The starting design was a 124-residue nanobody modelled against a TIGR02584 family CRISPR-associated protein from Piscirickettsiaceae, with all three of its CDR loops touching the target. Every structure here was computed, and every verdict on binding came from a prediction of the interface rather than a measurement.

Target sequence, possibly one domain of the protein: MAHVTNKPIKKILFSILGTSPQILTETVYALTQNDPKFIPDEIFVLTTGFGAEQCIRGLFQANGGWFNKLCQIYNLNSIAFSPKHVISIRNDQNEIIQDIRTPEDNRAVANQISRMIRDFTSDPHVDLHVSIAGGRKTMGFYAGYALSMFGRDQDQLSHVLV

Starting design: QVQLVESVGGLVQPGDSLRLSCAASGPYFSTWTFAWFRQVPGKEREFVSHIGFTGYARYADSVEGRFTISRDSAKRTVYLQMNTLAPEDTAAYYCAAETNRLGDPEDPESYDSWGQGTLVTVSS

In silico complex, binder last:
């Protein structure tokens, strides 16, 4: 039996993105405006190699970074989110996939999405919110399928910009 | 090109503590699931502990409360802190990683990378 602790609940936003990193800032803003609010404690992004470059450049670097500005404007200084949380999809040879083009690429994407969701939902002290607003439709399907296999009552999925 | 290298084990007395480390090389550490398994000659590998990329850990019943698995992404290292060691803990200890598979974290078949093992002997 797993060890039960009185650890506080950690709210995780897992965002599957394409090439438009602004969708992440829009998602975070929308979640903070919900009733009840979902203010992430930590954010993870899964995207292609090209998408990761766009995320790092737009969210953290260009003009001081869109995410940094969002946090300053809305006083969200406790969110753990940095370039190390922007995760590039890798194939079976552990090489970064720059763009999803082959059936093998899709299989690697599906496995990686599913593994990350499994690990999040294995932790009883995690409340998971998965966002598919910015990703390709196939990635949204894989995330939905993973939540059907591993999801719990506390886990959420959104596609608010679809 | 994933390589896992365990620290040197040792010979200890009952009740002692020992910390094993597993250094991971390769281009990507932070999303992998890691585990420790152990094996006594003539028996199958036995699950000891696993830790997901979120830091959440699970333990075999025989070690829960005595062993702690942890990970340090900056050092690219996984640890196994073994407290209150008993002769029954004598085994070869193996570090393992699930890098490209999806499986049961307690099943050795779920892990696609393995260290070479390190011997821990608890005197009787």
């Amino acid at each position: 039996m797993a060890h039960v602790t009185n650890k506080p609940i950690k709210k995780i936003l897992f965002s599957i993105l394409g090439t438009s990193p602004q969708i992440l800032t829009e998602t975070v803003y929308a979640l903070t405006q919900n009733d009840p609010k979902f203010i992430p404690d930590e954010i993870f992004v899964l995207t292609t190699g090209f998408g990761a470059e766009q995320c790092i450049r737009g969210l953290f670097q260009a003009n001081g970074g869109w995410f940094n500005k969002l946090c300053q404007i809305y006083n969200l200084n406790s969110i753990a989110f940095s370039p190390k949380h922007v995760i590039s999809i890798r194939n079976d040879q552990n090489e970064i996939i720059q763009d999803i083009r082959t059936p093998e690429d899709n299989r690697a994407v599906a496995n990686q999405i599913s593994r990350m969701i499994r690990d999040f939902t294995s932790d009883p002290h995690v409340d998971l919110h998965v966002s598919i607003a910015g990703g390709r439709k196939t990635m949204g399907f894989y995330a939905g399928y993973a939540l059907s296999m591993f999801g719990r009552d506390q886990d959420q999925l959104s596609h608010v910009l679809v | 090109q994933v390589q896992l290298v365990e620290s040197v084990g040792g010979l200890v007395q009952p009740g002692d503590s020992l910390r094993l480390s597993c250094a991971a090389s390769g281009p990507y550490f932070s999303t992998w699931t890691f585990a420790w398994f152990r094996q006594v000659p003539g028996k199958e590998r036995e699950f000891v502990s696993h830790i997901g990329f979120t830091g959440y850990a699970r333990y075999a019943d025989s070690v829960e409360g005595r062993f702690t698995i942890s990970r340090d992404s900056a050092k690219r290292t996984v640890y196994l802190q073994m407290n209150t060691l008993a002769p029954e803990d004598t085994a070869a200890y193996y570090c393992a990683a699930e890098t490209n598979r999806l499986g049961d974290p307690e099943d050795p078949e779920s892990y696609d990378s393995w260290g070479q093992g390190t011997l821990v002997t608890v005197s009787s």

Residues are numbered sequentially along each chain, not by an antibody scheme. In CDR1, Pro27 and Tyr28 rested on target Arg90, Thr31 lay against target Ile87, and Thr33 hydrogen-bonded to Arg118 and Asp119 on a target helix. In CDR2, Phe53 sat among the target's Phe44, Met116, Asp119 and Phe120, with Thr54 and Tyr56 nearby. CDR3 followed the helix, forming a salt bridge from Glu98 to target Arg118 and backbone hydrogen bonds to target Arg115 and Arg118. A script chose swaps in the binder, and each design was compared with the best so far, called the template.

With p.Tyr28Asp and p.Tyr56Arg in place, the target was predicted to be engaged far worse than by the template. Tyr28 had packed against target Arg90, and Tyr56 against target Ser122, Asp123 and Pro124. The new charges might have complemented Arg90 and Asp123, but no reliable pose emerged. Losing the broad aromatic surfaces may have cost more than charge could repay, and the starting design remained the template.

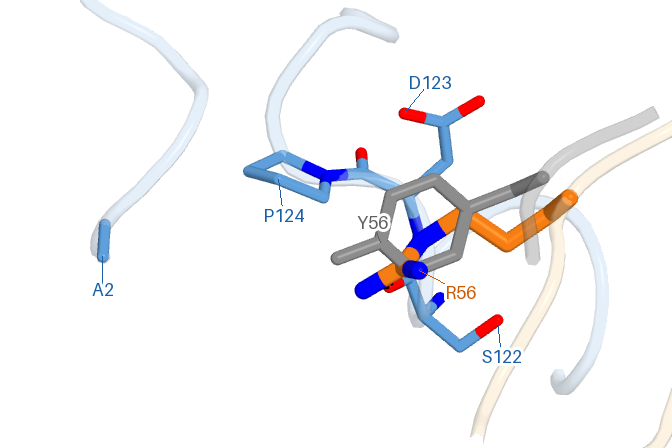
The p.Tyr56Arg swap near target Ser122, Asp123 and Pro124, with the old side chain gray, the new one orange and target residues blue. Only one of the repeated predictions is pictured each time, with dashes for its possible hydrogen bonds; only those that persist from model to model count as bonds in the text.

Judged against the template, a design with p.Tyr28His and p.Arg101Pro had a far looser predicted hold. Histidine offered target Arg90 a smaller ring, while proline restricted the CDR3 backbone where Arg101 had hydrogen-bonded to target Arg115. The binder could not be placed with confidence, so either swap might have been responsible, and both were dropped.

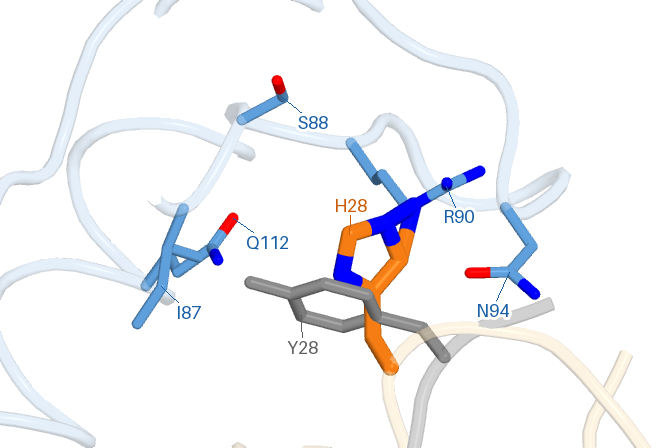
The p.Tyr28His swap beside target Ile87, Ser88 and Arg90.

Carrying p.Tyr56Phe and p.Asn100Tyr, the modelled complex appeared about as stable as the template's. Phe56 kept the tyrosine's contacts and also reached target Ala2 and His3. Tyr100 lay against target Asp92, as the asparagine had, and added a backbone hydrogen bond to target Arg115, while binder Pro105 settled on target Arg118. These extra contacts brought no net predicted gain, and the template was kept.

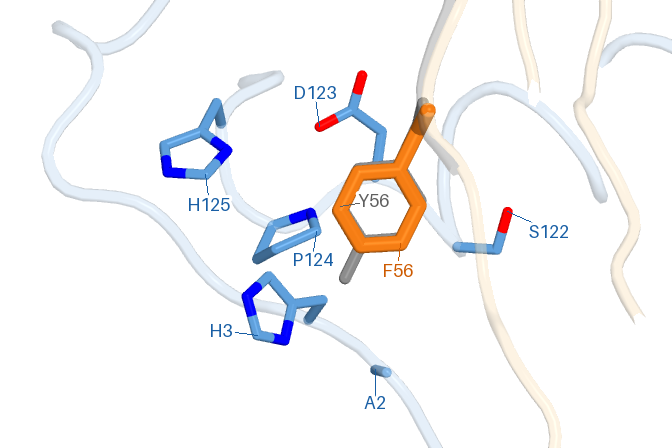
The p.Tyr56Phe swap among target Ala2, His3, Ser122, Asp123 and Pro124.

For p.Gly52Ala with p.Thr54Leu, the prediction was much weaker binding. Gly52 had only grazed target Asp119, and Thr54 had rested on target Phe120. Both swaps added bulk next to binder Phe53, and one removed a hydroxyl. Crowding or a distorted CDR2 turn was a plausible cause, but there was no trustworthy pose to confirm it. Neither swap was retained.

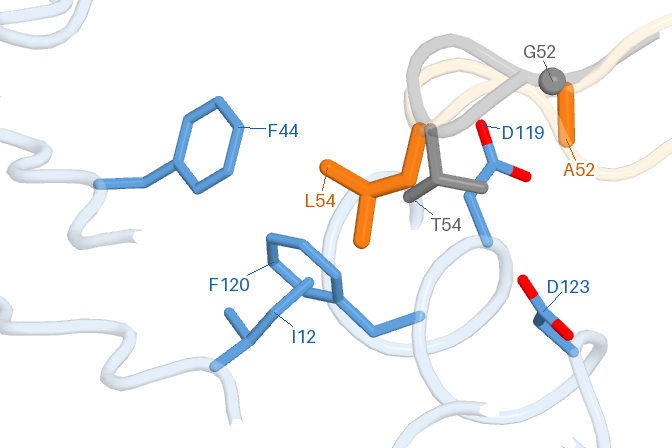
The p.Thr54Leu and p.Gly52Ala swaps laid onto the template's pose, near target Phe44, Asp119, Phe120 and Asp123.

When the binder underwent p.Tyr28Lys and p.Phe53Arg, its complex was predicted to form far less readily. Lysine put a positive charge where Tyr28 had met the positive target Arg90. Arginine put another where Phe53 had nestled against target Phe44, Met116 and Phe120, a largely nonpolar patch. Either mismatch could have explained why no dependable pose was found, and the template stood.

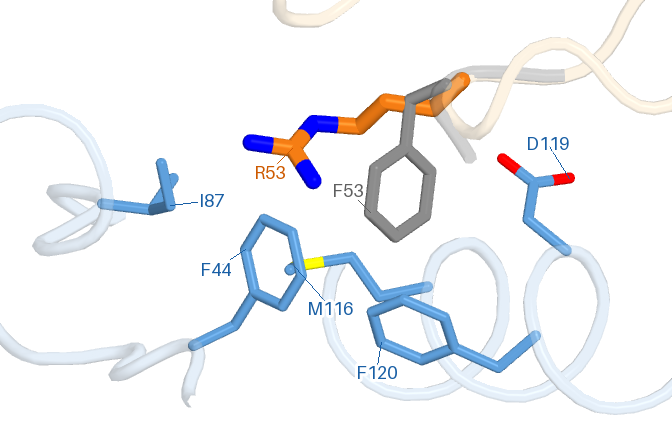
The p.Phe53Arg swap facing target Phe44, Met116, Asp119 and Phe120.

Once p.Tyr56Phe was considered alone, binding was expected to fall far below the template's. Only a hydroxyl had been removed from the ring that lay on target Ser122, Asp123 and Pro124, yet the model no longer settled on a convincing arrangement. The same swap had been tolerated alongside p.Asn100Tyr, so Tyr100 may have compensated, or the prediction may have been fragile here. The contacts did not decide the matter, and Tyr56 stayed.

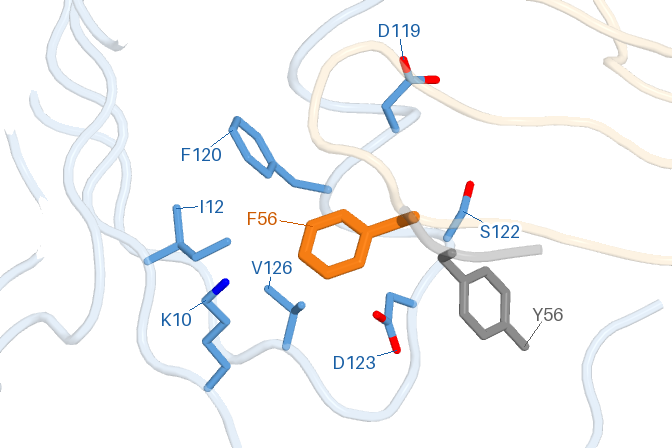
The p.Tyr56Phe swap with target Asp119, Phe120, Ser122 and Asp123.

With p.Glu98Met and p.Arg101Thr, predicted engagement of the target was far poorer than the template's. Glu98 had lain against target Arg115 and paired with target Arg118, a salt bridge that neutral methionine could not make. Threonine placed a branched side chain where the backbone had bonded to Arg115. The lost charge pair was a reasonable suspect, but the design gave no clear pose and neither swap was tested alone. Both were discarded.

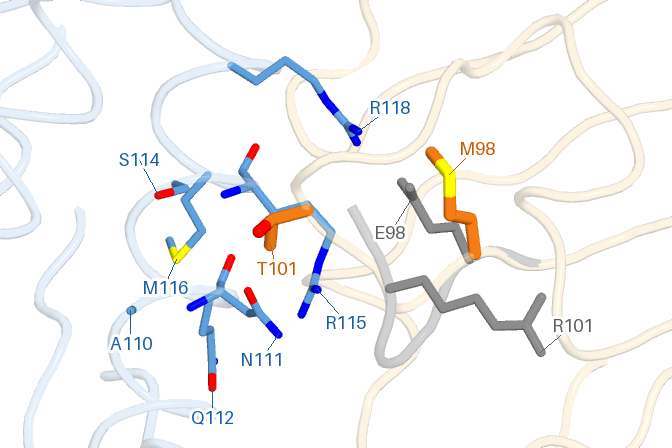
The p.Arg101Thr and p.Glu98Met swaps laid onto the template's pose, beside target Ser114, Arg115 and Arg118.

Compared with the template, the design bearing p.Phe34Leu and p.Leu102Phe had a firmer predicted hold. Leu102 had packed on target Ser114, Arg115 and Arg118. Phe102 kept those partners and extended to target Asn111 and Phe150, which suggested room for a flat ring between the arginines and an aromatic neighbour. Elsewhere, Tyr28 gained a hydrogen bond to the backbone of target Ser88, Thr54 gained one to target Asp123, and Pro105 met target Arg118. Position 34 made no lasting target contact before or after, although it could have helped by adjusting the loops. Both swaps entered the new template.

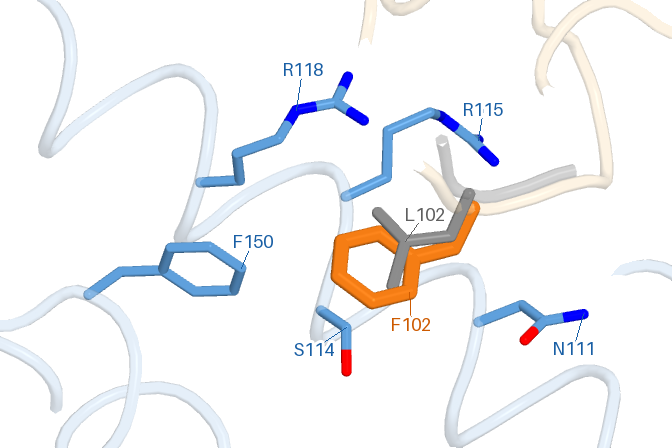
The p.Leu102Phe swap among target Asn111, Ser114, Arg115, Arg118 and Phe150.

Carrying p.Thr31Ile and p.Phe53Arg, the computed complex appeared far less stable than this template's. Thr31 had touched target Ile87, and Phe53 had lain on target Met116, Asp119 and Phe120, but the new design could not be positioned reliably. Arginine at 53 had now appeared in two such designs, pointing to the cost of burying a charge there. Neither swap went forward.

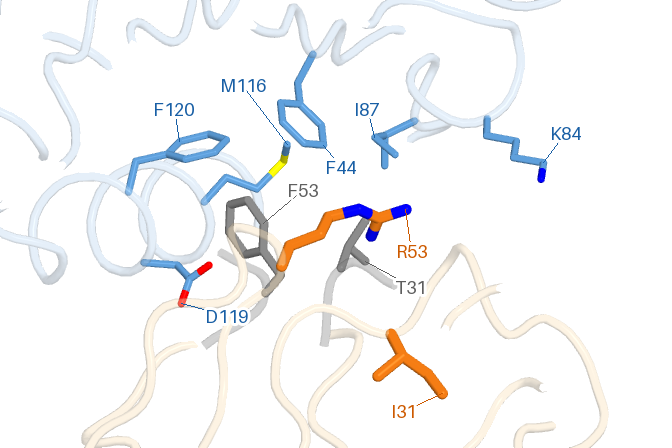
The p.Phe53Arg and p.Thr31Ile swaps near target Phe44, Ile87, Met116 and Phe120.

For p.Tyr56Leu, the likely result was much worse binding. The template's Tyr56 rested on target Asp123 and Pro124, whereas the leucine design had no credible pose. Leucine supplied neither a flat ring nor a hydroxyl. Together with the phenylalanine results, this suggested that nonpolar bulk alone was an unreliable substitute at this partly polar site, and the tyrosine was kept.

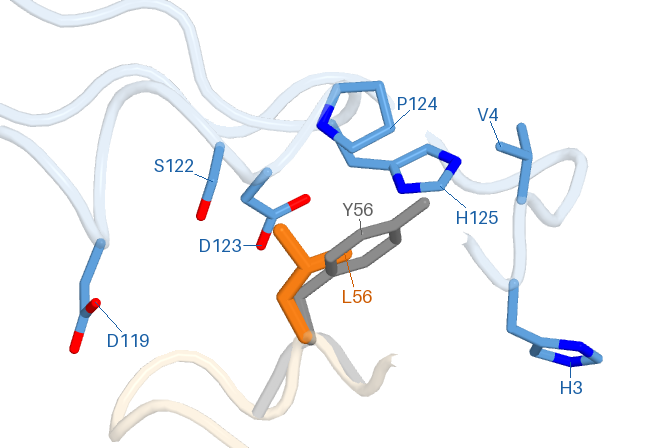
The p.Tyr56Leu swap laid onto the template's pose, near target His3, Asp123, Pro124 and His125.

When the binder received p.Thr31Ile alone, the complex was predicted to form more readily. Ile31 packed on target Ile87, as threonine had, and its backbone gained a hydrogen bond to target Arg115. Isoleucine kept threonine's branched shape while presenting only hydrocarbon, which probably suited its nonpolar partner. The result also implicated p.Phe53Arg in the earlier setback for that pair. This design became the template.

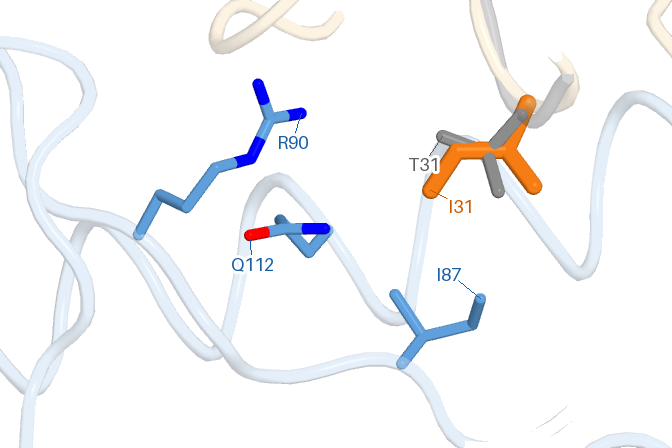
The p.Thr31Ile swap beside target Ile87, Arg90 and Gln112.

With p.Arg58Tyr and p.Asn100Lys introduced, binding was expected to increase relative to the template. Arg58 had scarcely reached target Ser122, but Tyr58 packed on target Met1, Ala2 and Ser122 and hydrogen-bonded to the Ser122 backbone. Asn100 had bonded to the backbone of target Asn91. Lys100 instead lay against target Asp92, a plausible charge match, while its own backbone bonded to target Asn111 and Arg115. Binder Tyr56 also picked up target His125. Either swap could have supplied the gain, and both were carried into the template.

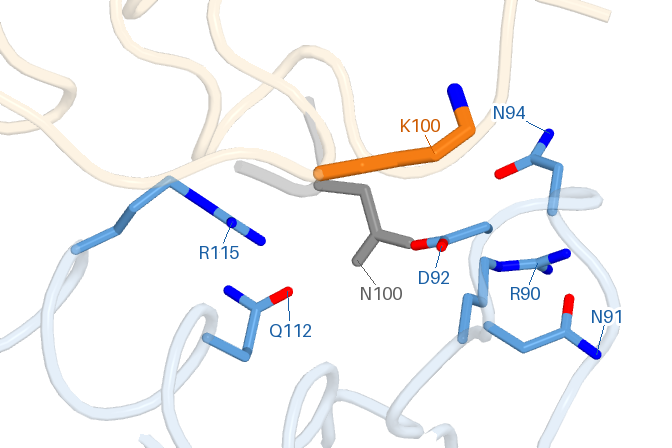
The p.Asn100Lys swap near target Asn91, Asp92, Asn94 and Arg115.

With p.Tyr59Pro in place, the target was predicted to be engaged about as well as by the template. Tyr59 had shared a backbone-to-backbone hydrogen bond with target Met1, whereas proline, which lacks an amide hydrogen, made no persistent contact. That bond to the very end of the target chain apparently contributed little. The template was unchanged.

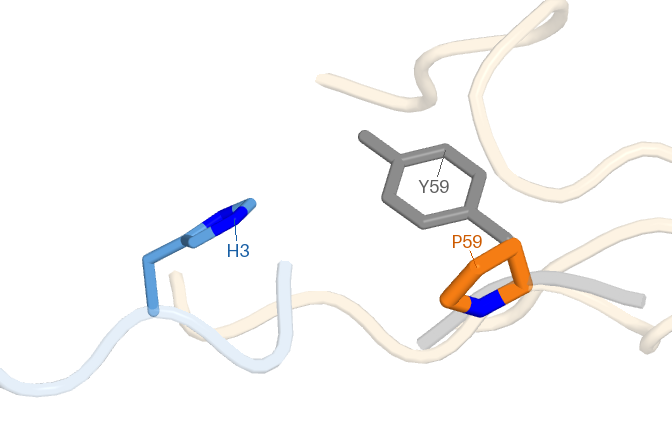
The p.Tyr59Pro swap with target His3.

Set against the template, the p.Phe53Trp design's predicted hold was far looser. Tryptophan still touched target Phe44, Met116, Asp119 and Phe120, and even reached Ile87, but the backbone hydrogen bond from position 53 to Asp119 disappeared. Although Lys100 gained a bond to the backbone of target Asp92, Tyr28 lost its packing on target Ser88, Ile31 on target Met116, and Tyr56 on target His125. The larger ring seemed to wedge the neighbouring loops out of position, so Phe53 was retained.

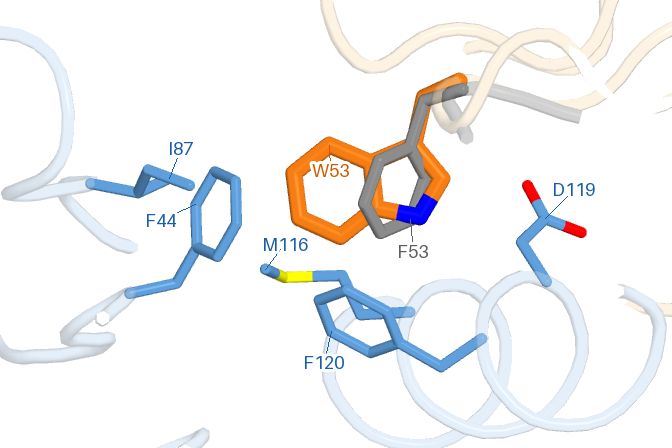
The p.Phe53Trp swap against target Phe44, Ile87, Met116, Asp119 and Phe120.

Carrying p.Thr33Ser, the modelled complex appeared much less stable than the template's. Serine preserved the hydrogen bonds to target Arg118 and Asp119, so the local contacts did not explain the drop. Farther away, Tyr56 lost target His125, and Tyr58 lost both its packing and its hydrogen bond with target Ser122. Threonine's methyl group may have steadied the seating of the loops, and the swap was not adopted.

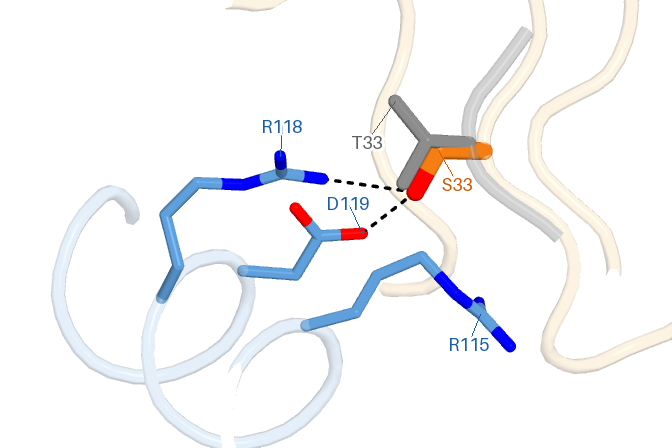
The p.Thr33Ser swap beside target Arg115, Arg118 and Asp119.

The best design overall therefore combined p.Thr31Ile, p.Phe34Leu, p.Arg58Tyr, p.Asn100Lys and p.Leu102Phe. It was predicted to bind far better than the starting design, and its interface was modelled with confidence.

Final design: QVQLVESVGGLVQPGDSLRLSCAASGPYFSIWTLAWFRQVPGKEREFVSHIGFTGYAYYADSVEGRFTISRDSAKRTVYLQMNTLAPEDTAAYYCAAETKRFGDPEDPESYDSWGQGTLVTVSS

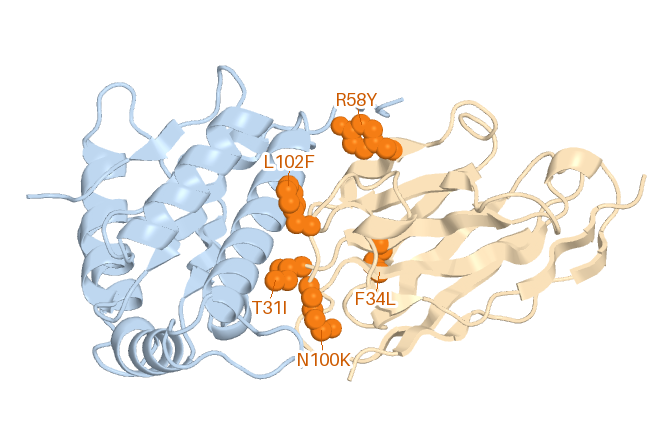
The whole final complex, with the target pale blue, the binder pale orange and the side chains that differ from the start as orange spheres.

The predictions favored a binder that gripped the target helix bearing Arg115, Arg118 and Asp119 with polar contacts and flanked them with well-fitted rings. Thr33 and the CDR3 backbone supplied the hydrogen bonds, and an acidic side chain at 98 paired with Arg118. Position 53 called for phenylalanine against target Phe44, Met116 and Phe120, and position 31 for a branched hydrophobe against target Ile87. Tyrosines at 28 and 56 combined packing with hydrogen bonds to the target's backbone. Phenylalanine at 102 reaching target Phe150, tyrosine at 58 on target Ser122 and lysine at 100 beside target Asp92 belonged to the favored design, though each had arrived with a second swap. The backbone bond at 59 seemed dispensable.

The predictions argued against charge or extra bulk at 53, trimming Thr33 to serine, and replacing Tyr56. With less certainty, since the swaps came in pairs, they also disfavored replacing Tyr28, Glu98 or Arg101 and enlarging positions 52 and 54.